Client: The target is a group 2 family glycosyltransferase from Leptotrichia hofstadii: MLMKLSVGIITFNEENRIGKTLDSVKGIADEIIVVDSGSNDRTVEIALAKGAKVFVEKWKGYGPQKNSVLKKCKGEWILLIDADEVISPQLKAKIKSIINSENPSGDVYKIKLRNIAFKKEIKFGGWDDYVIRLWKNGKVKINSREVHEQYQTDSQIKK

The starting design is a 63-residue minibinder: MKYKDEDFGPLTLVFEGKDYPLAPVPKDFAPAVIKAFLNAKDPEEIEKIYKESKKLYKELKKQ

This is the structural model for those sequences.
């Protein structure tokens, strides 16, 4: 397999956060796809410096923007994260174990991501905030809602 | 002032469902390219940005 993991991110004016987020997936991402909706700060410059393939596309809503990321991902596995989500070393190791397994326990995974607001505490948080973020390419679709997008799959969701 | 290969990065503009993969641009030009993109009103203006990226790349590589 030529490309194991694609990491996908949508961005808009995240110059203070995107660098750490991209650093956290270094070493597991075979490609990084950034779809930026027209940042006027250093977001895209930083993403390019961190090795991302950057596509600039006017905002169409959360669902369509995320689907644009998915269309660009060529990896066997997709990890879709927010521009401010930093992957812990423990989670990175778990993801690496899953994507390199000959017989993974599932095709779609919920994972716990650390969310850090740079100047504010996270309004919610806790061990029970698992979200669908990792899946085999083609196993998850995101509906076309502009807000409150939903992840849809026929696969059993694992943790 | 001479740019090194590492100063350039791949940037693609997506307009009306079509991808315009620019010639590599210096990474710090991204805000200006994005501003031009956001002001573009039709495919011809996007094509102009696309063609200018190729011209700029050739000029900067000559240095």
């Amino acid at each position: 397999m030529l490309m194991k993991l694609s990491v996908g991110i949508i961005t808009f004016n995240e110059e203070n956060r995107i660098g750490k987020t991209l650093d956290s997936v270094k070493g597991i991402a075979d490609e990084i796809i950034v779809v930026d909706s027209g940042s006027n700060d250093r977001t895209v410059e930083i993403a390019l410096a961190k090795g991302a393939k950057v596509f600039v596309e006017k905002w169409k809503g959360y669902g369509p923007q995320k689907n644009s990321v998915l269309k660009k991902c060529k990896g066997e596995w997709i990890l879709l994260i927010d521009a401010d989500e930093v992957i812990s070393p423990q989670l990175k190791a778990k993801i690496k174990s899953i994507i390199n397994s000959e017989n993974p326990s599932g095709d779609v995974y919920k994972i716990k991501l650390r969310n850090i607001a740079f100047k504010k505490e996270i309004k919610f948080g806790g061990w029970d905030d698992y979200v669908i973020r990792l899946w085999k390419n083609g196993k998850v679709k995101i509906n076309s809602r502009e807000v409150h997008e939903q992840y849809q799959t026929d696969s059993q969701i694992k943790k | 002032m001479k740019y090194k290969d590492e100063d350039f990065g791949p940037l693609t503009l997506v307009f009306e469902g079509k991808d315009y993969p620019l010639a590599p641009v210096p990474k710090d030009f991204a805000p200006a390219v994005i501003k031009a993109f956001l002001n573009a009103k039709d495919p011809e203006e996007i094509e102009k940005i696309y063609k200018e990226s190729k011209k700029l790349y050739k000029e900067l590589k000559k240095q």

Where do they meet?

Consultant: Along a target strand and the helix and loops beside it. All structures and outcomes here are computed, so experiments might show something different. The binder's first strand pairs with that target strand, with binder Thr12 and Val14 forming backbone hydrogen bonds along the stretch from target Val54 to Val56. The binder's first helix lies across target Gly38, Val44, Leu48, Ala49 and Val56, reaching Glu57 and Lys58. This design is our first reference, the best so far against which a mutant is judged.

Client: What does serine in place of the binder's Pro10 do?

Consultant: It is predicted to bind far worse. This loop proline only grazes target Leu48, Ala52 and Val54, yet the mutant has no reliable placement. Proline's rigidity may shape the approach to the binder's strand.

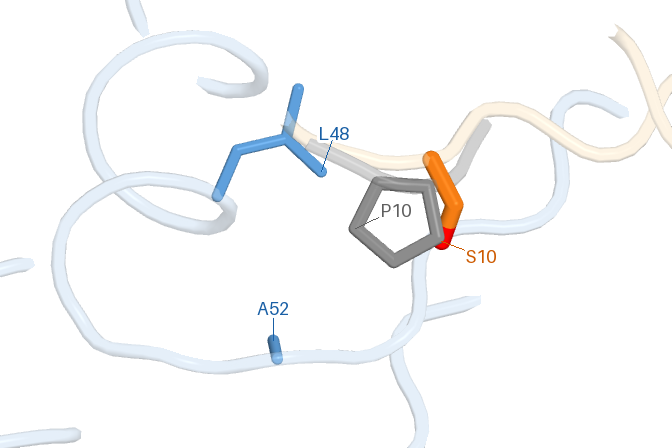
Serine in place of Pro10, overlaid on the reference near target Leu48 and Ala52, with the old side chain gray, the new orange and target residues blue. These views use one predicted model apiece and draw its polar contacts as dashes; some don't hold up in repeat predictions, and the text doesn't count them.

Client: And alanine in place of Thr12, with histidine in place of Val14?

Consultant: That pair comes out far behind in the prediction. Both original strand residues rest against target Phe55, and Val14 also meets target Glu57. The mutant cannot be positioned with confidence. Losing two beta-branched, strand-favoring residues may undermine the pairing, though their effects cannot be separated.

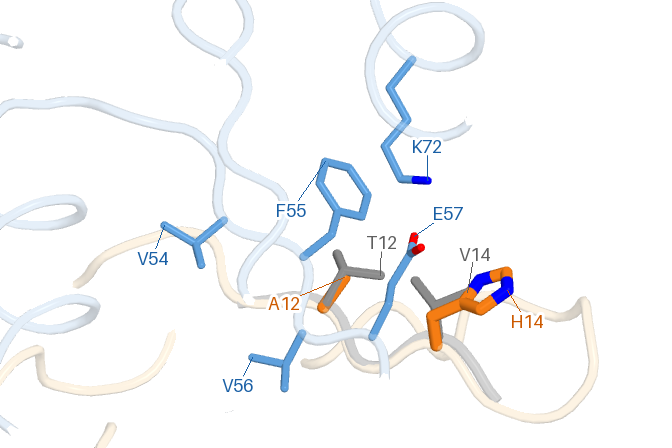
Alanine in place of Thr12 and histidine in place of Val14, by target Val54 through Glu57.

Client: What about leucine in place of Ile34?

Consultant: The predicted effect is strongly negative. From the first helix, Ile34 fits against target Gly38, Val44 and Val56, while leucine yields no dependable binding geometry. The two are equal in size but branch differently, so shape probably matters.

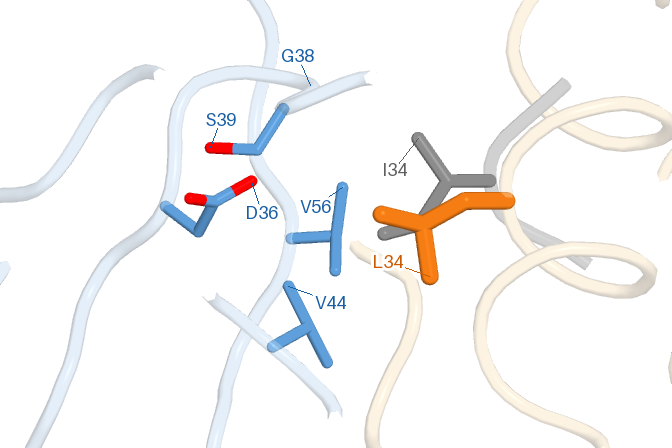
Leucine in place of Ile34, near target Gly38, Val44 and Val56.

Client: Leucine in place of Thr12?

Consultant: This mutant is predicted to bind much worse. Thr12 bonds through its backbone to target Val54 and Val56, and with leucine the docking becomes uncertain. Threonine may be better at keeping that backbone extended.

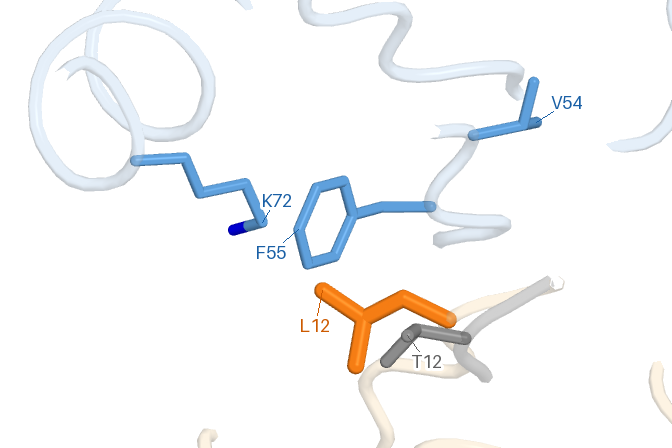
Leucine in place of Thr12, overlaid on the reference by target Val54 and Phe55.

Client: How does threonine in place of Ile34 fare?

Consultant: It falls far behind in the prediction. Threonine still touches target Gly38 but loses Val44 and Val56. Its hydroxyl is probably a poor partner for those nonpolar side chains.

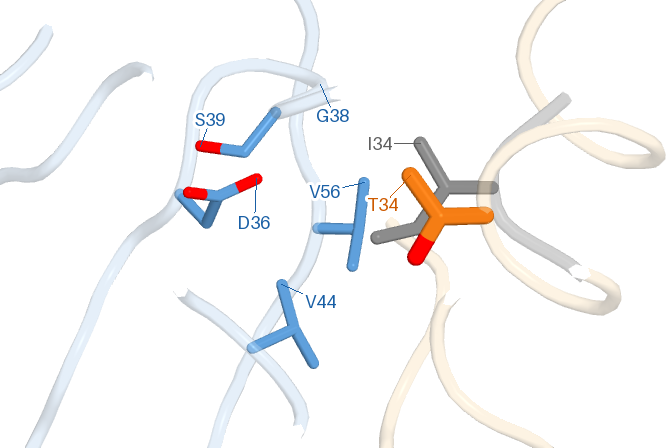
Threonine in place of Ile34, with target Gly38, Val44 and Val56.

Client: And valine in place of Ile34?

Consultant: It is predicted to bind better and becomes the reference. Valine retains target Gly38, Val44 and Val56. Binder Pro10 gains a backbone hydrogen bond to target Val54, and binder Ala30 meets target Glu45, while binder Leu11, Phe37 and Leu38 lose target Val56, Glu57 and Lys58, respectively. Threonine brings the same gains, so those alone cannot explain the result. The spot seems to prefer a compact side chain that is both beta-branched and nonpolar.

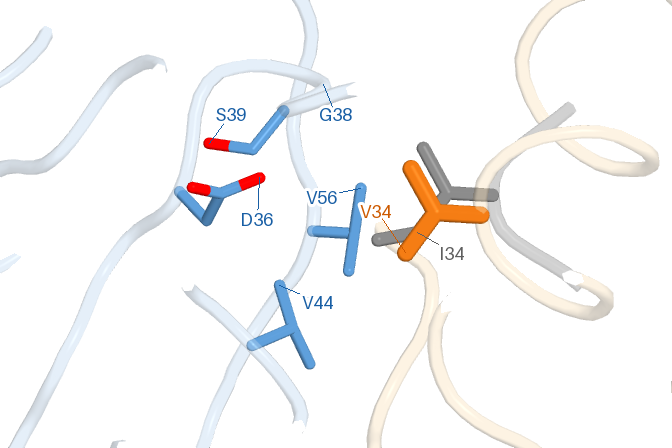
Valine in place of Ile34, beside target Gly38, Val44 and Val56.

Client: With that valine kept, what about leucine in place of Val14 and asparagine in place of Leu38?

Consultant: Together they have a large negative predicted effect. Leucine preserves the contacts with target Phe55, Val56 and Glu57, and asparagine, on the first helix, adds a hydrogen bond to the backbone of target Gly38. The contacts do not explain the setback.

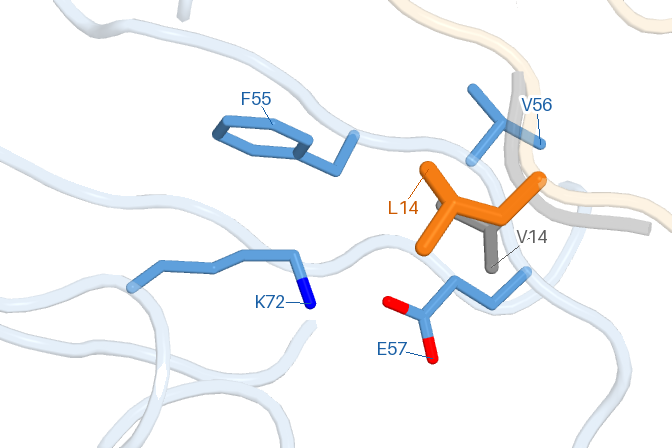
Leucine in place of Val14, near target Phe55, Val56 and Glu57.

Client: What does serine in place of Pro10 do in this reference?

Consultant: It is again predicted to bind far worse. Here the proline touches target Lys53 and bonds to the backbone of target Val54, while serine leaves the complex poorly defined. That also fits a need for a stiff loop.

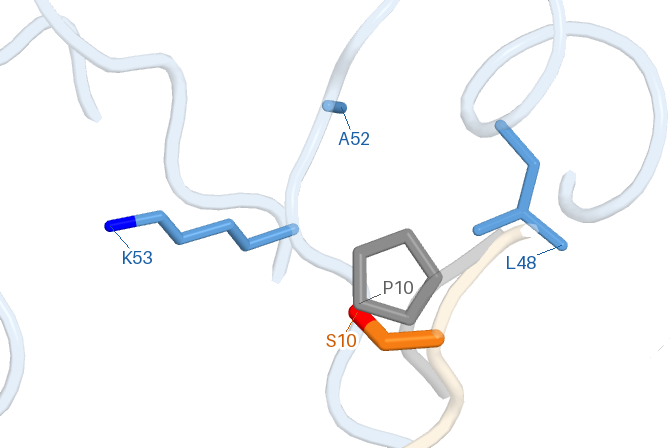
Serine in place of Pro10, superimposed on the reference near target Leu48, Ala52 and Lys53.

Client: Tryptophan in place of Thr12?

Consultant: That comes out behind in the prediction. Tryptophan keeps the backbone bonds and the contact with target Phe55, and reaches target Lys53. Binder Asp19 even gains a salt bridge to target Lys72. The added contacts leave the loss unexplained, though threonine's strand preference may again matter.

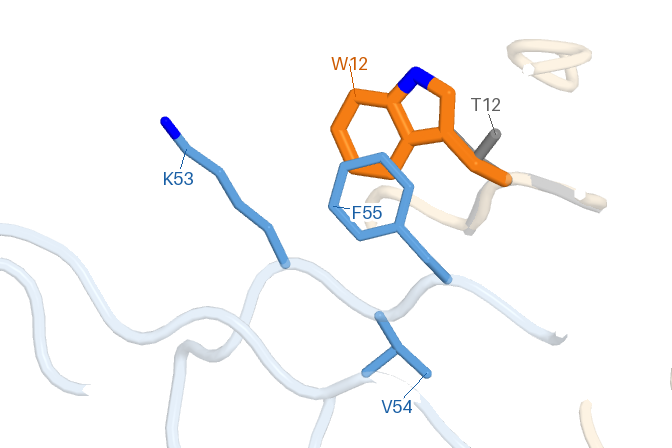
Tryptophan in place of Thr12, alongside target Lys53, Val54 and Phe55.

Client: How about phenylalanine in place of Leu11, plus aspartate in place of Lys27?

Consultant: Predicted binding is much worse. In the reference, Leu11 on the strand touches target Val54, and Lys27 on the first helix lies against target Leu48 and Ala49. No trustworthy arrangement emerges for the mutant. The ring might crowd the interface, or aspartate might repel the nearby target Glu45.

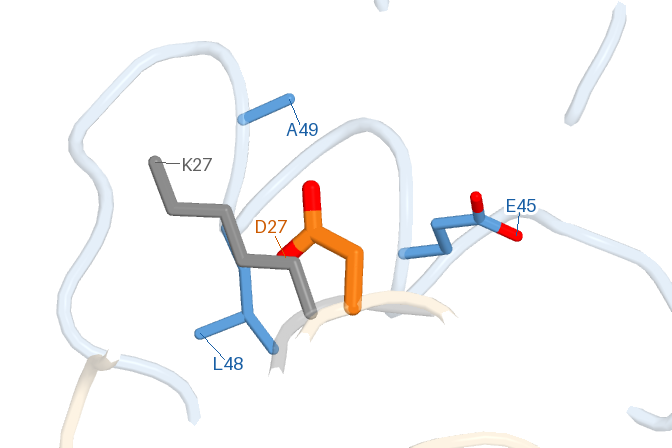
Aspartate in place of Lys27, overlaid on the reference by target Glu45, Leu48 and Ala49.

Client: And arginine in place of Lys27, with glycine in place of Ala40?

Consultant: The predicted effect is sharply negative. Arginine holds target Ala49 but loses Leu48. In the binder's loop, glycine gives up alanine's faint touch on target Lys58, which binder Phe37 also loses. Thinner packing at either end of the helix could be responsible.

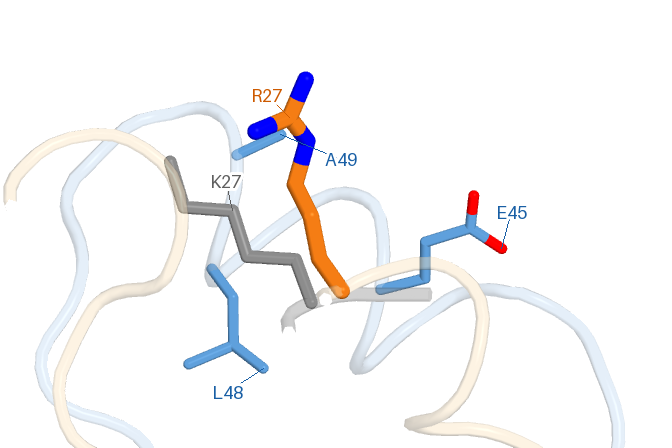
Arginine in place of Lys27, near target Glu45, Leu48 and Ala49.

Client: Phenylalanine in place of Pro10, and glutamine in place of Leu11?

Consultant: This mutant lands far behind in the prediction. The original pair sits against target Lys53 and Val54, and the new contacts cannot be assigned reliably. A looser loop or a polar group against that valine could each be costly.

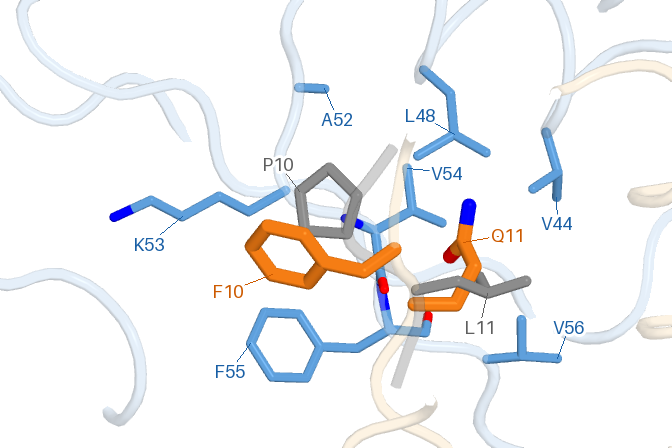
Phenylalanine in place of Pro10 and glutamine in place of Leu11, overlaid on the reference near target Leu48, Lys53 and Val54.

Client: What happens with aspartate in place of Leu11 and glutamine in place of Pro31?

Consultant: It is predicted to bind far worse, with no clear docking position. Leu11 normally covers target Val54, where burying a charge would probably be unfavorable. Pro31, in the first helix, only brushes target Asp41 and Glu45, but its replacement may contribute.

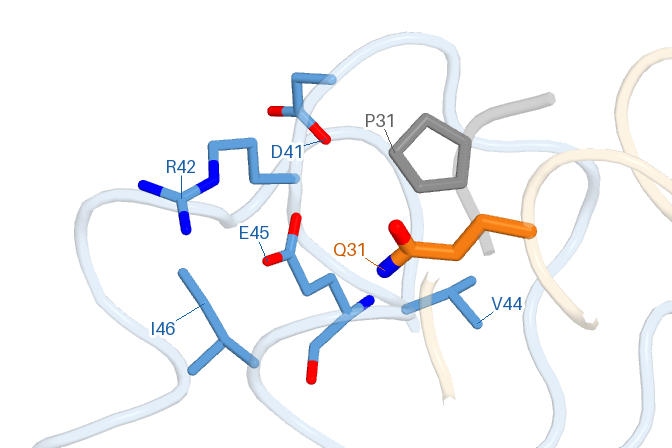
Glutamine in place of Pro31, superimposed on the reference near target Asp41, Val44 and Glu45.

Client: Lysine in place of Leu11, with histidine in place of Val14?

Consultant: The predicted effect is large and negative. The original side chains offer nonpolar surfaces to target Val54 and Phe55, and the mutant's placement is uncertain. More polar replacements plausibly suit this stretch poorly, although neither is tested alone.

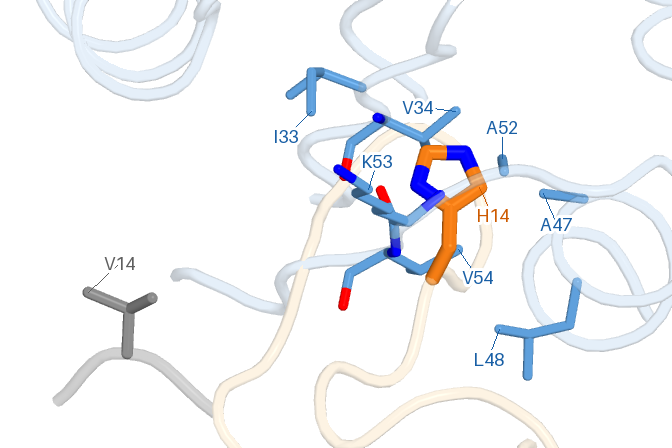
Histidine in place of Val14, overlaid on the reference, with target Leu48, Lys53 and Val54 among the residues drawn.

Client: And phenylalanine in place of Leu13?

Consultant: It comes out far behind in the prediction. Either residue touches target Val56 from the strand, and binder Leu11 even regains that valine, so the contacts offer no explanation. Perhaps the ring strains the binder's own packing.

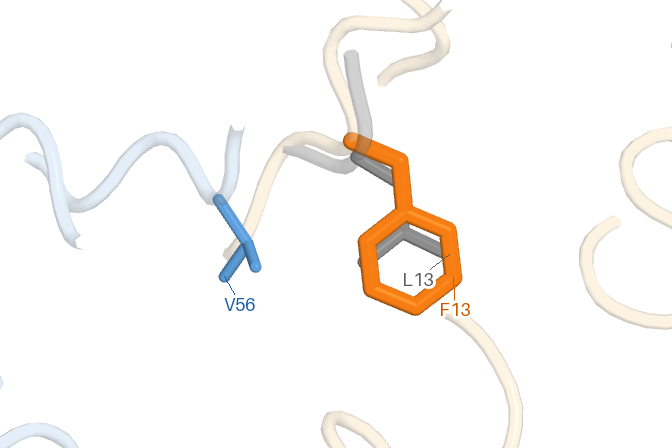
Phenylalanine in place of Leu13, next to target Val56.

Client: What about proline in place of Lys27, with methionine in place of Leu38?

Consultant: The predicted effect is positive, and both substitutions join the reference. Proline keeps target Leu48 and Ala49 and adds Glu45, while methionine keeps target Gly38 and reaches Lys58. Target Leu48 also gains a backbone hydrogen bond with binder Gly9 and a contact with binder Leu11. Proline often suits the start of a helix, and flexible methionine may fit the far end more closely, but the credit belongs to the pair.

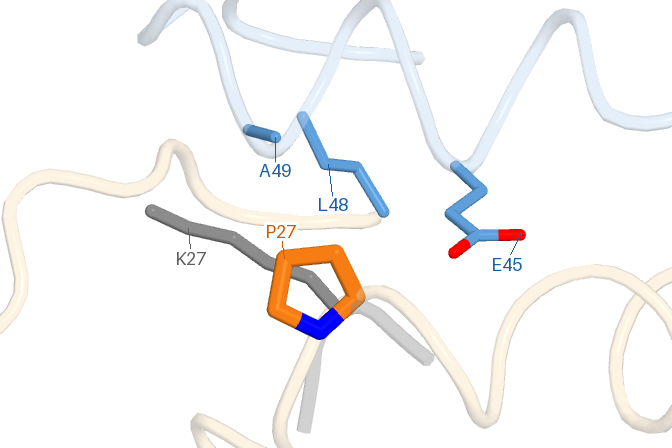
Proline in place of Lys27, beside target Glu45, Leu48 and Ala49.

Client: And arginine in place of Lys35, with aspartate in place of the binder's own Glu45?

Consultant: That mutant is predicted to bind much worse. Neither original residue, in the first and second helices respectively, has a lasting target contact, yet the mutant lacks a convincing placement. The contacts cannot account for this, and an effect on the binder's fold is only a guess.

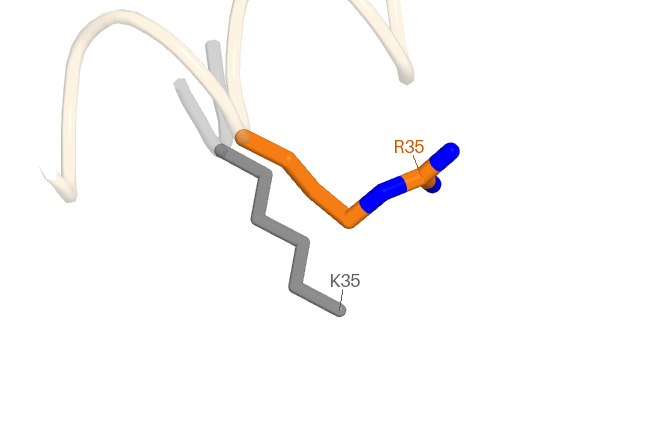
Arginine in place of Lys35, overlaid on the reference, with no target residue near enough to draw.

Client: Which design is best overall?

Consultant: The one with proline in place of Lys27, valine in place of Ile34 and methionine in place of Leu38. It is predicted to bind far better than the start, with a confidently modelled interface: MKYKDEDFGPLTLVFEGKDYPLAPVPPDFAPAVVKAFMNAKDPEEIEKIYKESKKLYKELKKQ

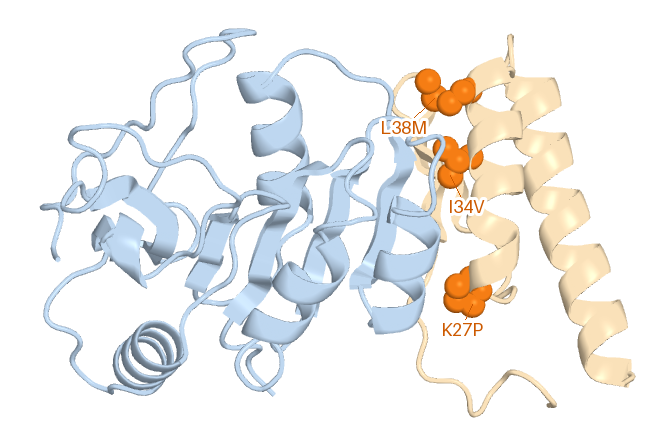
The final complex, with the target pale blue, the binder pale orange and the substituted side chains as orange spheres.

Client: So what does this target want from a binder?

Consultant: The predictions favor a paired strand beside a closely fitting helix. Binder Pro10, Thr12 and Val14 supply backbone bonds along target Val54 to Val56, and binder Gly9 bonds to target Leu48. The preferred side chains are rigid proline at 10, beta-branched residues at 12 and 14 against target Phe55, and leucines at 11 and 13 over target Leu48, Val54 and Val56.

On the binder's helix, they favor small, nonpolar, beta-branched valine at 34, facing target Gly38, Val44 and Val56. Binder Pro27 and Ala30 cover the target helix, while binder Phe37 and Met38 reach target Lys58, with Pro27 and Met38 supported only as a pair.

They disfavor serine at 10, leucine or tryptophan at 12, phenylalanine at 13, and leucine or threonine at 34. Polar or charged residues at 11 and histidine at 14 also look unfavorable, though only paired substitutions show it. Extra bulk or extra contacts alone do not ensure better predicted binding here.